The target is a bacterial BolA family transcriptional regulator.

Target sequence: MDSQALYAILAEALPEAELKINGGEGKYSVSVVGSVFEGLTSVKRQQFIYQFINEHINSGEIHAVTMQLQTPSEKLVSEPT

Starting nanobody, numbered sequentially along its chain: QVQLQESGGGLVQAGGSLRLSCAASGTDVSENVDGWYRQAPGKEREFVAAINSAGGTAYADSVKGRFTISRDNAKNTVYLQMNSLKPEDTAVYYCAVLEFDDSTPKYYQYWGQGTQVTVSS

Modelled complex:
Amino acid sequence: MDSQALYAILAEALPEAELKINGGEGKYSVSVVGSVFEGLTSVKRQQFIYQFINEHINSGEIHAVTMQLQTPSEKLVSEPT
Amino acid sequence: QVQLQESGGGLVQAGGSLRLSCAASGTDVSENVDGWYRQAPGKEREFVAAINSAGGTAYADSVKGRFTISRDNAKNTVYLQMNSLKPEDTAVYYCAVLEFDDSTPKYYQYWGQGTQVTVSS
């Protein structure tokens, strides 16, 4: 699956979120910063993202996804480079 | 066993409104990610709206501002309020629930059978 196609799927669903996608050839790193994650545990945040890509995982278009899922507040306090 | 039963579809003129319902049994909609998807003739199924266990919502860009997802936990039912309907909204609408079972541990996605929404110009 092209990484731009994965980006388009998530961007359509999460137009107010900050998205960063790296990788290709079925292996992706996904970073999402969105207020939709407020009040959610890490497992529940991953659950929310999986709903958008589950069919692509089942079809074999996506083999592996690593996720960094933050609220805007969490991004602001995260370690500077 | 999980069952999802959609209702509320039909024929409506452009600019009109419909409210879809998804009654769930065998799973708790308040604990899961609940969603609406749609499939128009000749197209792939696409995301419409989702609500998470904390009440956070997400919408496809094409429906944002017109559609509202909600949930009644006491009735174990998910709703999609569709306003300002356009002919482009014509599709079969599917309810979906993504459940995490911590005993397996696996994600399980369940689908309803779909309800037809037709918007005439």
């Amino acid at each position: 699956m092209d990484s731009q196609a994965l980006y388009a799927i998530l961007a359509e669903a999460l137009p107010e979120a900050e998205l960063k996608i790296n990788g290709g050839e079925g292996k992706y790193s996904v970073s999402v910063v969105g207020s939709v994650f407020e009040g959610l545990t890490s497992v529940k945040r991953q659950q929310f993202i999986y709903q958008f890509i589950n069919e692509h995982i089942n079809s074999g278009e996506i083999h592996a996804v690593t996720m960094q899922l933050q609220t805007p507040s969490e991004k602001l306090v995260s370690e500077p480079t | 066993q999980v069952q999802l039963q959609e209702s509320g579809g039909g024929l409506v003129q452009a600019g009109g409104s419909l409210r879809l319902s998804c009654a769930a049994s065998g799973t708790d909609v308040s604990e899961n990610v609940d969603g609406w998807y749609r499939q128009a003739p000749g197209k792939e199924r696409e995301f419409v709206a989702a609500i998470n266990s904390a009440g956070g919502t997400a919408y496809a860009d094409s429906v944002k501002g017109r559609f509202t997802i909600s949930r009644d936990n006491a009735k174990n039912t998910v709703y999609l309020q569709m306003n300002s309907l356009k002919p482009e909204d014509t599709a079969v609408y599917y309810c979906a629930v993504l459940e995490f079972d911590d005993s397996t541990p696996k994600y399980y996605q369940y689908w309803g059978q779909g309800t037809q929404v037709t918007v005439s110009s």

All structures and binding outcomes here are computational estimates, and none has been measured.

## Mutant 1

What does Leu98Trp/Tyr107Ser do in the binder's CDR3?

Prediction: Affinity falls sharply. Leu98 packs against target Gln47, Tyr50 and Gln51, and Tyr107 against Gln47 and Tyr50, but the mutant cannot be placed reliably. Tryptophan may crowd this helix, or serine may leave it uncovered.

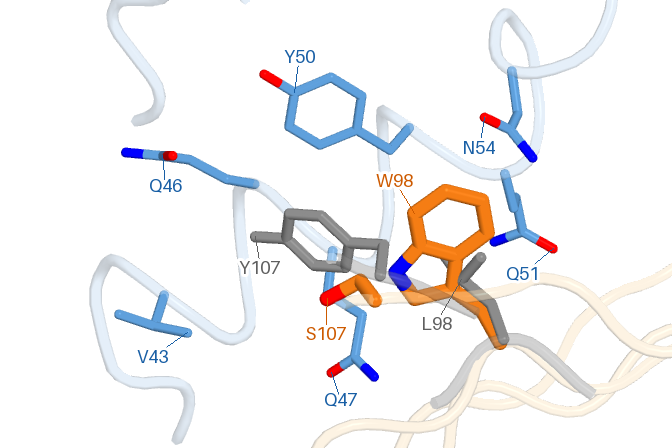
Leu98Trp/Tyr107Ser overlaid on the earlier pose, with old side chains gray, new ones orange and target residues, including Gln47, Tyr50 and Gln51, blue. In every panel, a dashed line is a polar contact in that particular model; some don't hold up in repeat predictions, and the text doesn't count them.

## Mutant 2

How does the binder respond to Asn52His in CDR2?

Prediction: Computed binding is about level, so the starting design remains the running best. Like asparagine, histidine hydrogen-bonds to the target's Val36 backbone and packs against Leu40 and Phe48, although binder Ala54 loses contact with Leu40.

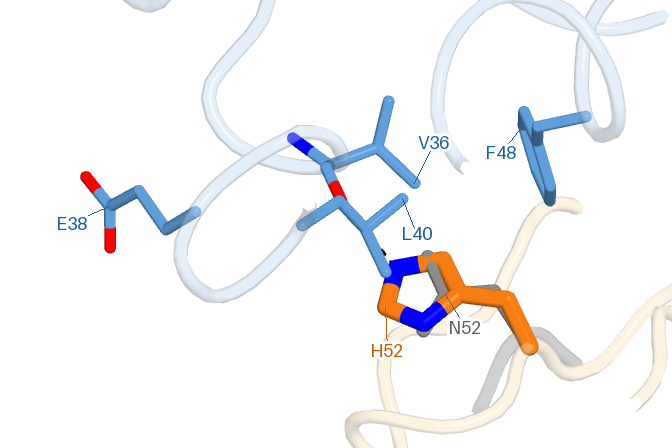
Asn52His with target Val36, Leu40 and Phe48.

## Mutant 3

What follows from Val33Ile/Tyr59Gly, in CDR1 and CDR2?

Prediction: The modelled interaction gets weaker. Val33 rests against target Gln47, Phe48 and Gln51, while Tyr59 only grazes the target. No dependable pose emerges. Isoleucine could overfill a snug site, or glycine could loosen the binder's backbone.

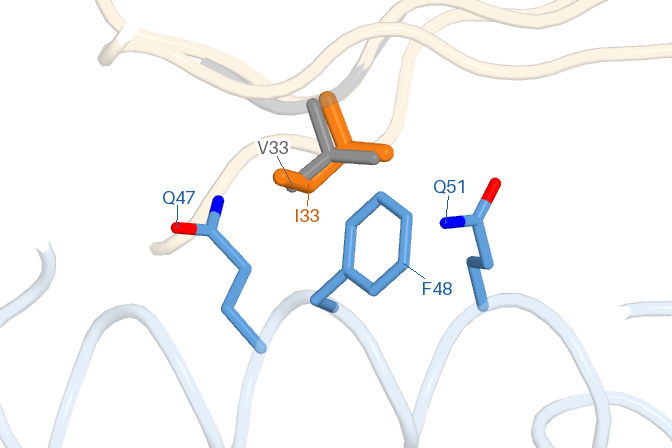
Val33Ile with target Gln47, Phe48 and Gln51.

## Mutant 4

Does Ala54Val/Tyr59Phe in CDR2 make a difference?

Prediction: Affinity is essentially unchanged, and the pair is not kept. Valine retains alanine's contact with target Leu40 but loses Gly39. Phe59 stays as peripheral as tyrosine, and binder Asp61 picks up target Pro15.

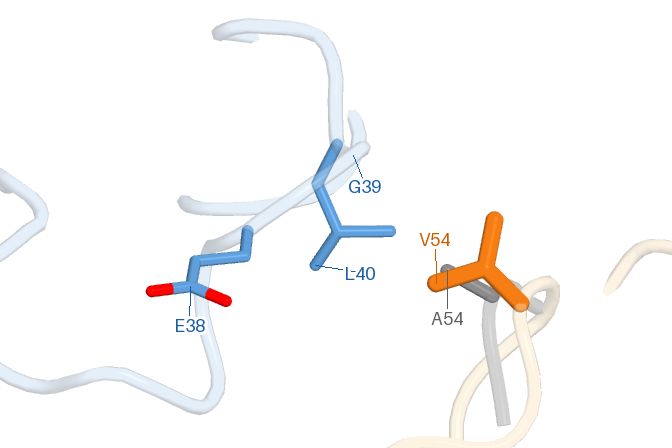
Ala54Val with target Glu38, Gly39 and Leu40.

## Mutant 5

What about Ala54Arg alone?

Prediction: Computed binding goes down steeply. Alanine lies against the target's Gly39–Leu40 loop, whereas the arginine mutant has no well-defined placement. Since valine was tolerated, this spot probably suits a compact nonpolar group better than a long, charged one.

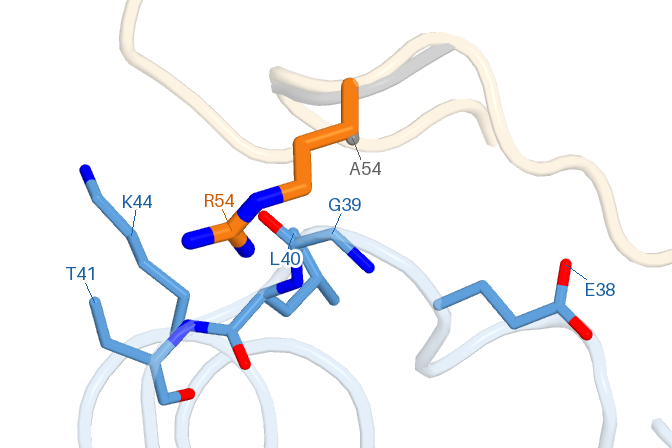
Ala54Arg overlaid on the earlier pose, with target Glu38, Gly39 and Leu40.

## Mutant 6

Where does Asn52Ile in CDR2 lead?

Prediction: It is expected to reduce affinity greatly, and the binding pose becomes uncertain. Isoleucine's side chain cannot make the hydrogen bond to target Val36 that asparagine and histidine share. That bond may matter more than extra hydrophobic surface beside Leu40 and Phe48.

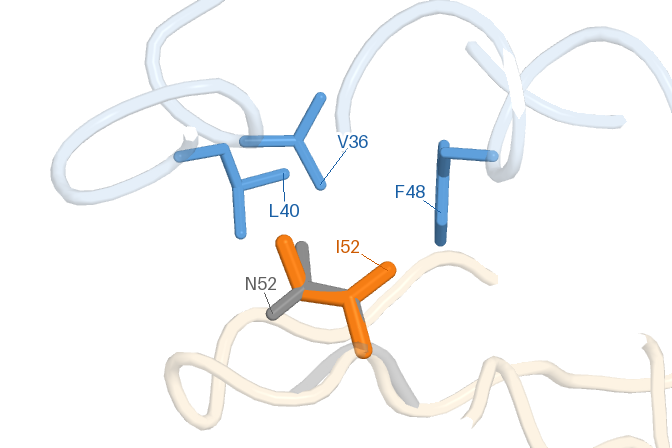
Asn52Ile overlaid on the earlier pose, with target Val36, Leu40 and Phe48.

## Mutant 7

How does Ser53Tyr/Phe100Tyr, in CDR2 and CDR3, fare?

Prediction: The modelled interaction gets much weaker. Ser53 only brushes target Leu40 and Lys44, and Phe100 leans on Val43. With no trustworthy pose the cause is unclear, though replacing serine with a ring is the larger chemical change.

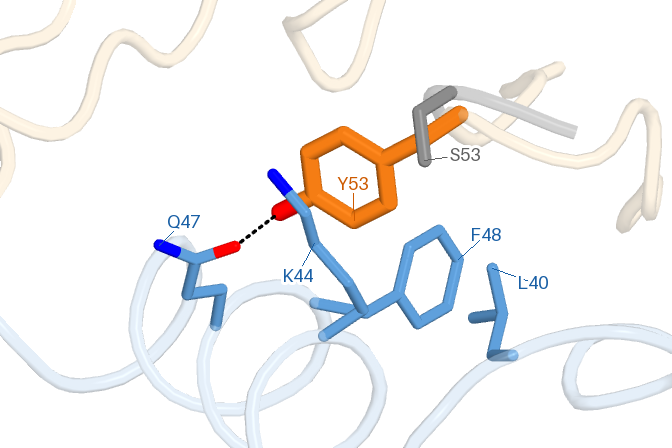
Ser53Tyr with target Leu40, Lys44, Gln47 and Phe48.

## Mutant 8

What happens with Phe100Tyr/Tyr107Phe in CDR3?

Prediction: Affinity rises, making this the running best. Tyr100 still packs on target Val43, while Phe107 keeps Gln47 and Tyr50 and adds Gln46. Losing a hydroxyl may let ring 107 settle closer to the helix, but either substitution could be responsible. Tyr100's acceptability here casts suspicion on Ser53Tyr in mutant 7.

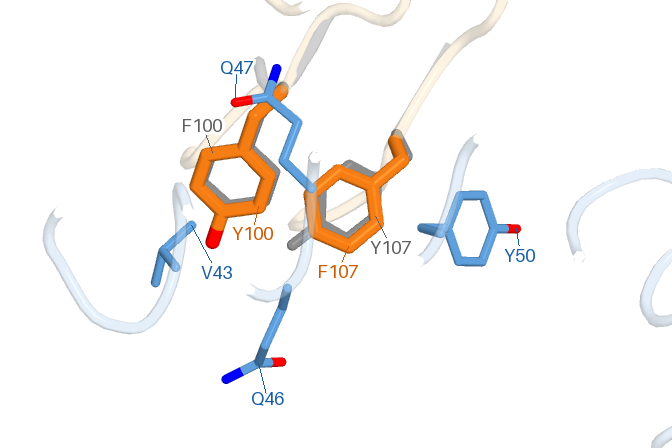
Phe100Tyr/Tyr107Phe with target Val43, Gln46, Gln47 and Tyr50.

## Mutant 9

What does Asp28Ile/Leu98Gln, in CDR1 and CDR3, do to the new running best?

Prediction: Computed binding drops a long way, and the complex cannot be modelled with confidence. Asp28 has no persistent target contact, whereas Leu98 sits against Gln47, Tyr50 and Gln51. A polar amide replacing that nonpolar packing is the likelier cause, though it is not tested alone.

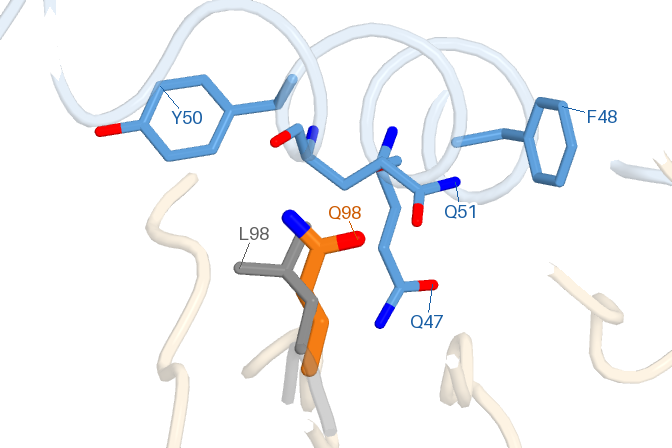
Leu98Gln overlaid on the earlier pose, with target Gln47, Tyr50 and Gln51.

## Mutant 10

What is the effect of Val33Asn/Tyr100Arg, in CDR1 and CDR3?

Prediction: Affinity falls heavily. Val33 covers target Gln47 and Phe48, and Tyr100 covers Val43, but the mutant finds no convincing arrangement. Both substitutions put more polar groups beside hydrophobic target side chains, so either could be costly.

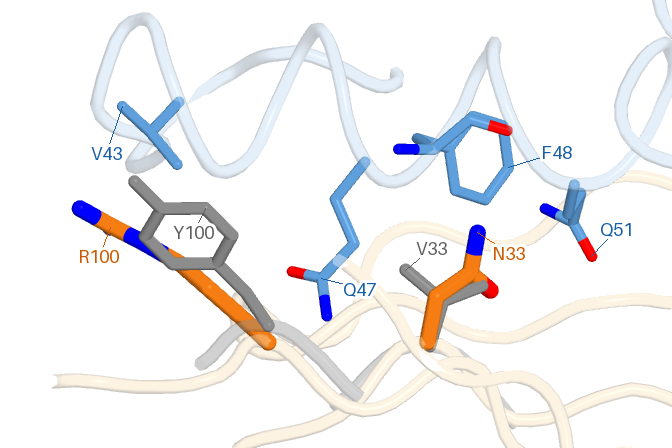
Val33Asn/Tyr100Arg overlaid on the earlier pose, with target Val43, Gln47 and Phe48.

## Mutant 11

How does Tyr100Trp/Phe107Ile in CDR3 compare?

Prediction: The modelled interaction is far weaker, with no reliable pose. The running best has one ring on target Val43 and another across Gln46, Gln47 and Tyr50. Tryptophan may be too broad for the first site, or branched isoleucine a poor substitute for a flat ring at the second.

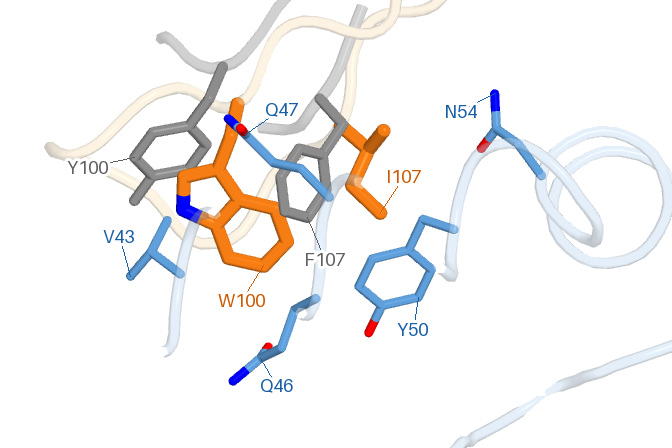
Tyr100Trp/Phe107Ile with target Val43, Gln46, Gln47 and Tyr50.

## Mutant 12

And Leu98Gln/Phe107Trp, also in CDR3?

Prediction: This pair is expected to reduce affinity severely. Leu98 and Phe107 both pack on target Gln47 and Tyr50, and replacing them leaves the binder's position unresolved. Gln98 recurs from mutant 9, strengthening the suspicion against it, although tryptophan's bulk may contribute.

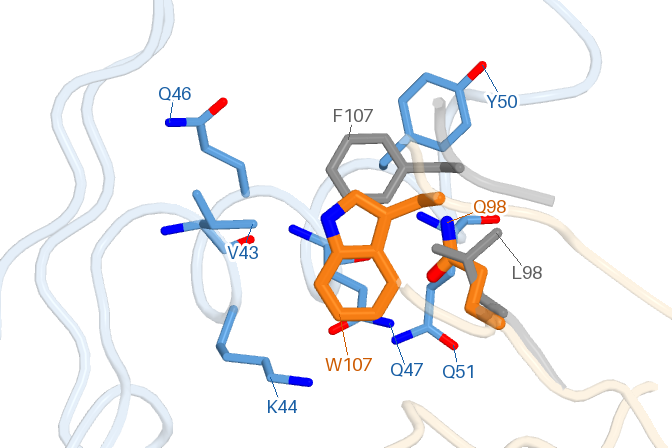
Leu98Gln/Phe107Trp overlaid on the earlier pose, with target Gln47, Tyr50 and Gln51.

## Mutant 13

What does Leu98Met do by itself in CDR3?

Prediction: Computed binding goes up, and Met98 joins the running best. The backbone hydrogen bond to target Gln47 remains, as does packing on Gln47, Tyr50 and Gln51, and methionine also reaches Asn54. Elsewhere, binder Asp61 gains target Pro15. A slender, flexible, nonpolar chain probably follows this helix without tryptophan's bulk or glutamine's polarity.

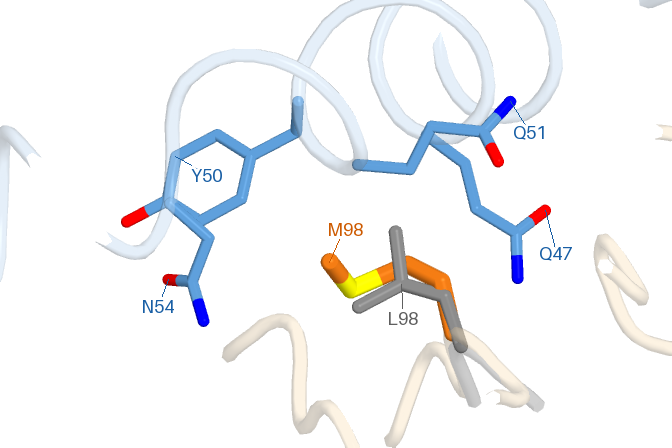
Leu98Met with target Gln47, Tyr50, Gln51 and Asn54.

## Mutant 14

What comes of Asn52Met in CDR2?

Prediction: Affinity falls steeply, and no credible pose is found. Like isoleucine, methionine has no side-chain donor for the target's Val36 backbone. All the variants at this position fit the idea that packing on Leu40 and Phe48 needs a polar anchor.

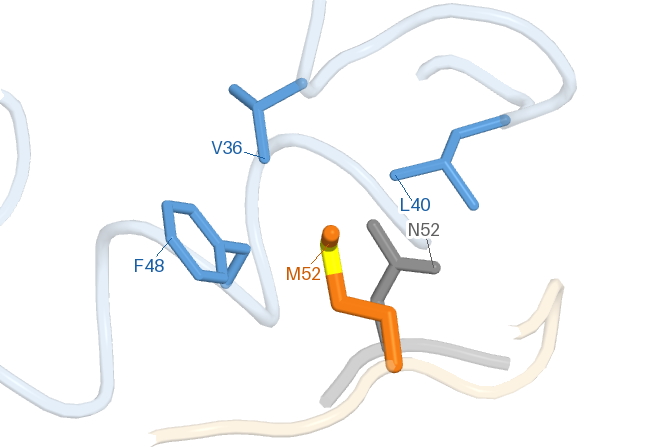
Asn52Met with target Val36, Leu40 and Phe48.

## Mutant 15

How does Asp34Met/Tyr59His, in CDR1 and CDR2, affect binding?

Prediction: The pair is expected to enhance affinity and is carried forward. Position 34 still has no steady target contact, and 59 still only skims Glu12, Ala13 and Pro15. Elsewhere, binder Asn32 gains a hydrogen bond to target Gln47, Ala60 packs on Glu12, and Asp61 bonds to Glu12 backbone to backbone. The benefit seems indirect, and the contacts do not reveal which substitution produces it.

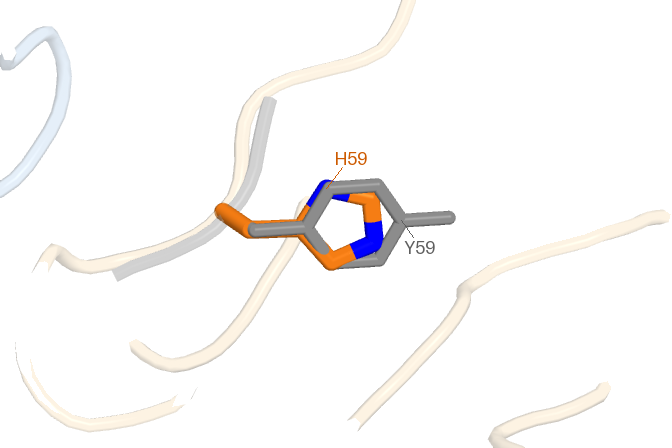
Tyr59His, with no target residue close enough to be drawn.

## Mutant 16

What results from Ser53Gly/Ala58Gly in CDR2?

Prediction: Computed binding goes down. Gly58 scarcely reaches target Phe48, on which alanine packed, and Gly53 loses serine's faint contacts with Leu40 and Lys44. Binder Ala54 also slips off Leu40. Lost packing and a floppier loop are both plausible causes.

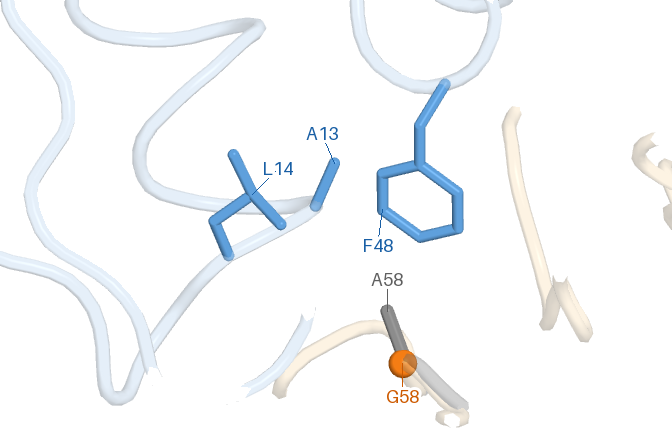
Ala58Gly with target Ala13, Leu14 and Phe48.

## Mutant 17

How does Ala50Leu/Ala58Tyr in CDR2 turn out?

Prediction: The modelled interaction gets much weaker, and the docking is uncertain. Both alanines already touch target Phe48, so one or both larger side chains probably lack room.

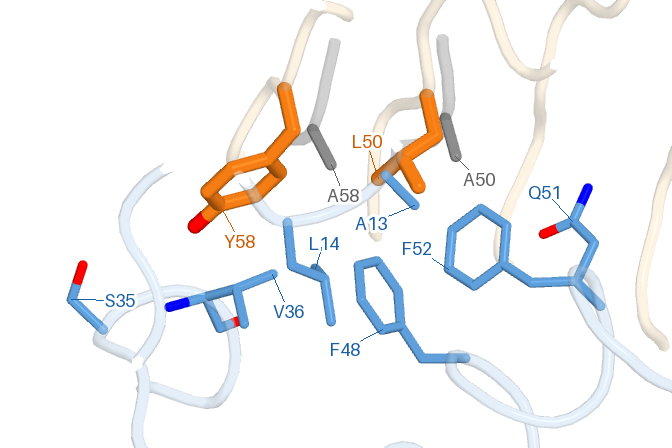
Ala50Leu/Ala58Tyr with target Val36, Phe48 and Phe52.

## What the predictions favor

The best design overall is mutant 15, carrying Asp34Met/Tyr59His/Leu98Met/Phe100Tyr/Tyr107Phe. Its predicted affinity is far above that of the starting design, though its modelled interface is only moderately confident.

Final sequence: QVQLQESGGGLVQAGGSLRLSCAASGTDVSENVMGWYRQAPGKEREFVAAINSAGGTAHADSVKGRFTISRDNAKNTVYLQMNSLKPEDTAVYYCAVMEYDDSTPKFYQYWGQGTQVTVSS

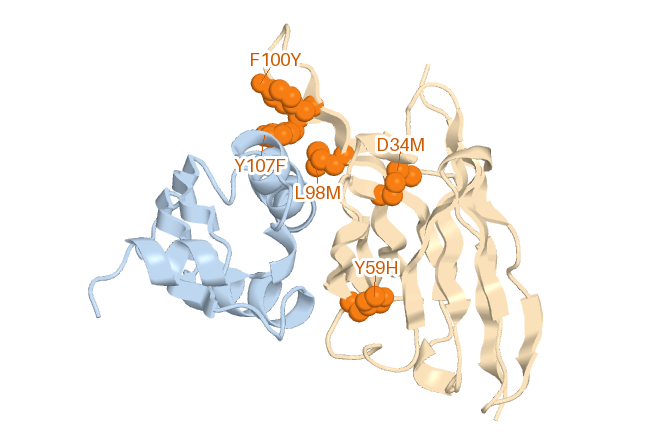
The final complex, with the target pale blue, the binder pale orange and the substituted side chains as orange spheres.

The predictions favor close packing along the target helix that runs from Val43 to Asn54. CDR3 covers it with flexible, nonpolar Met98 and single aromatic rings at 100 and 107, the tyrosine–phenylalanine pairing doing best. Target Phe48 appears to want small nonpolar neighbors: the binder's Val33, Ala50 and Ala58. Binder position 52 needs a hydrogen-bond donor, asparagine or histidine, for the target's Val36 backbone, and 54 suits a compact nonpolar residue against Leu40.

The nanobody framework also contributes in the model, though it was never varied. Tyr37 hydrogen-bonds to target Gln51, Phe47 packs on Ala13 and Phe52, and Arg45 and Lys64 form salt bridges with Glu55 and Glu16. Met34 and His59 are worth keeping together for their apparently indirect benefit.

The clearest substitutions to avoid in the binder are isoleucine or methionine at 52 and arginine at 54. Evidence from paired substitutions also argues against added bulk around target Phe48, glycines in CDR2, tryptophan at the CDR3 contact positions, and glutamine at 98.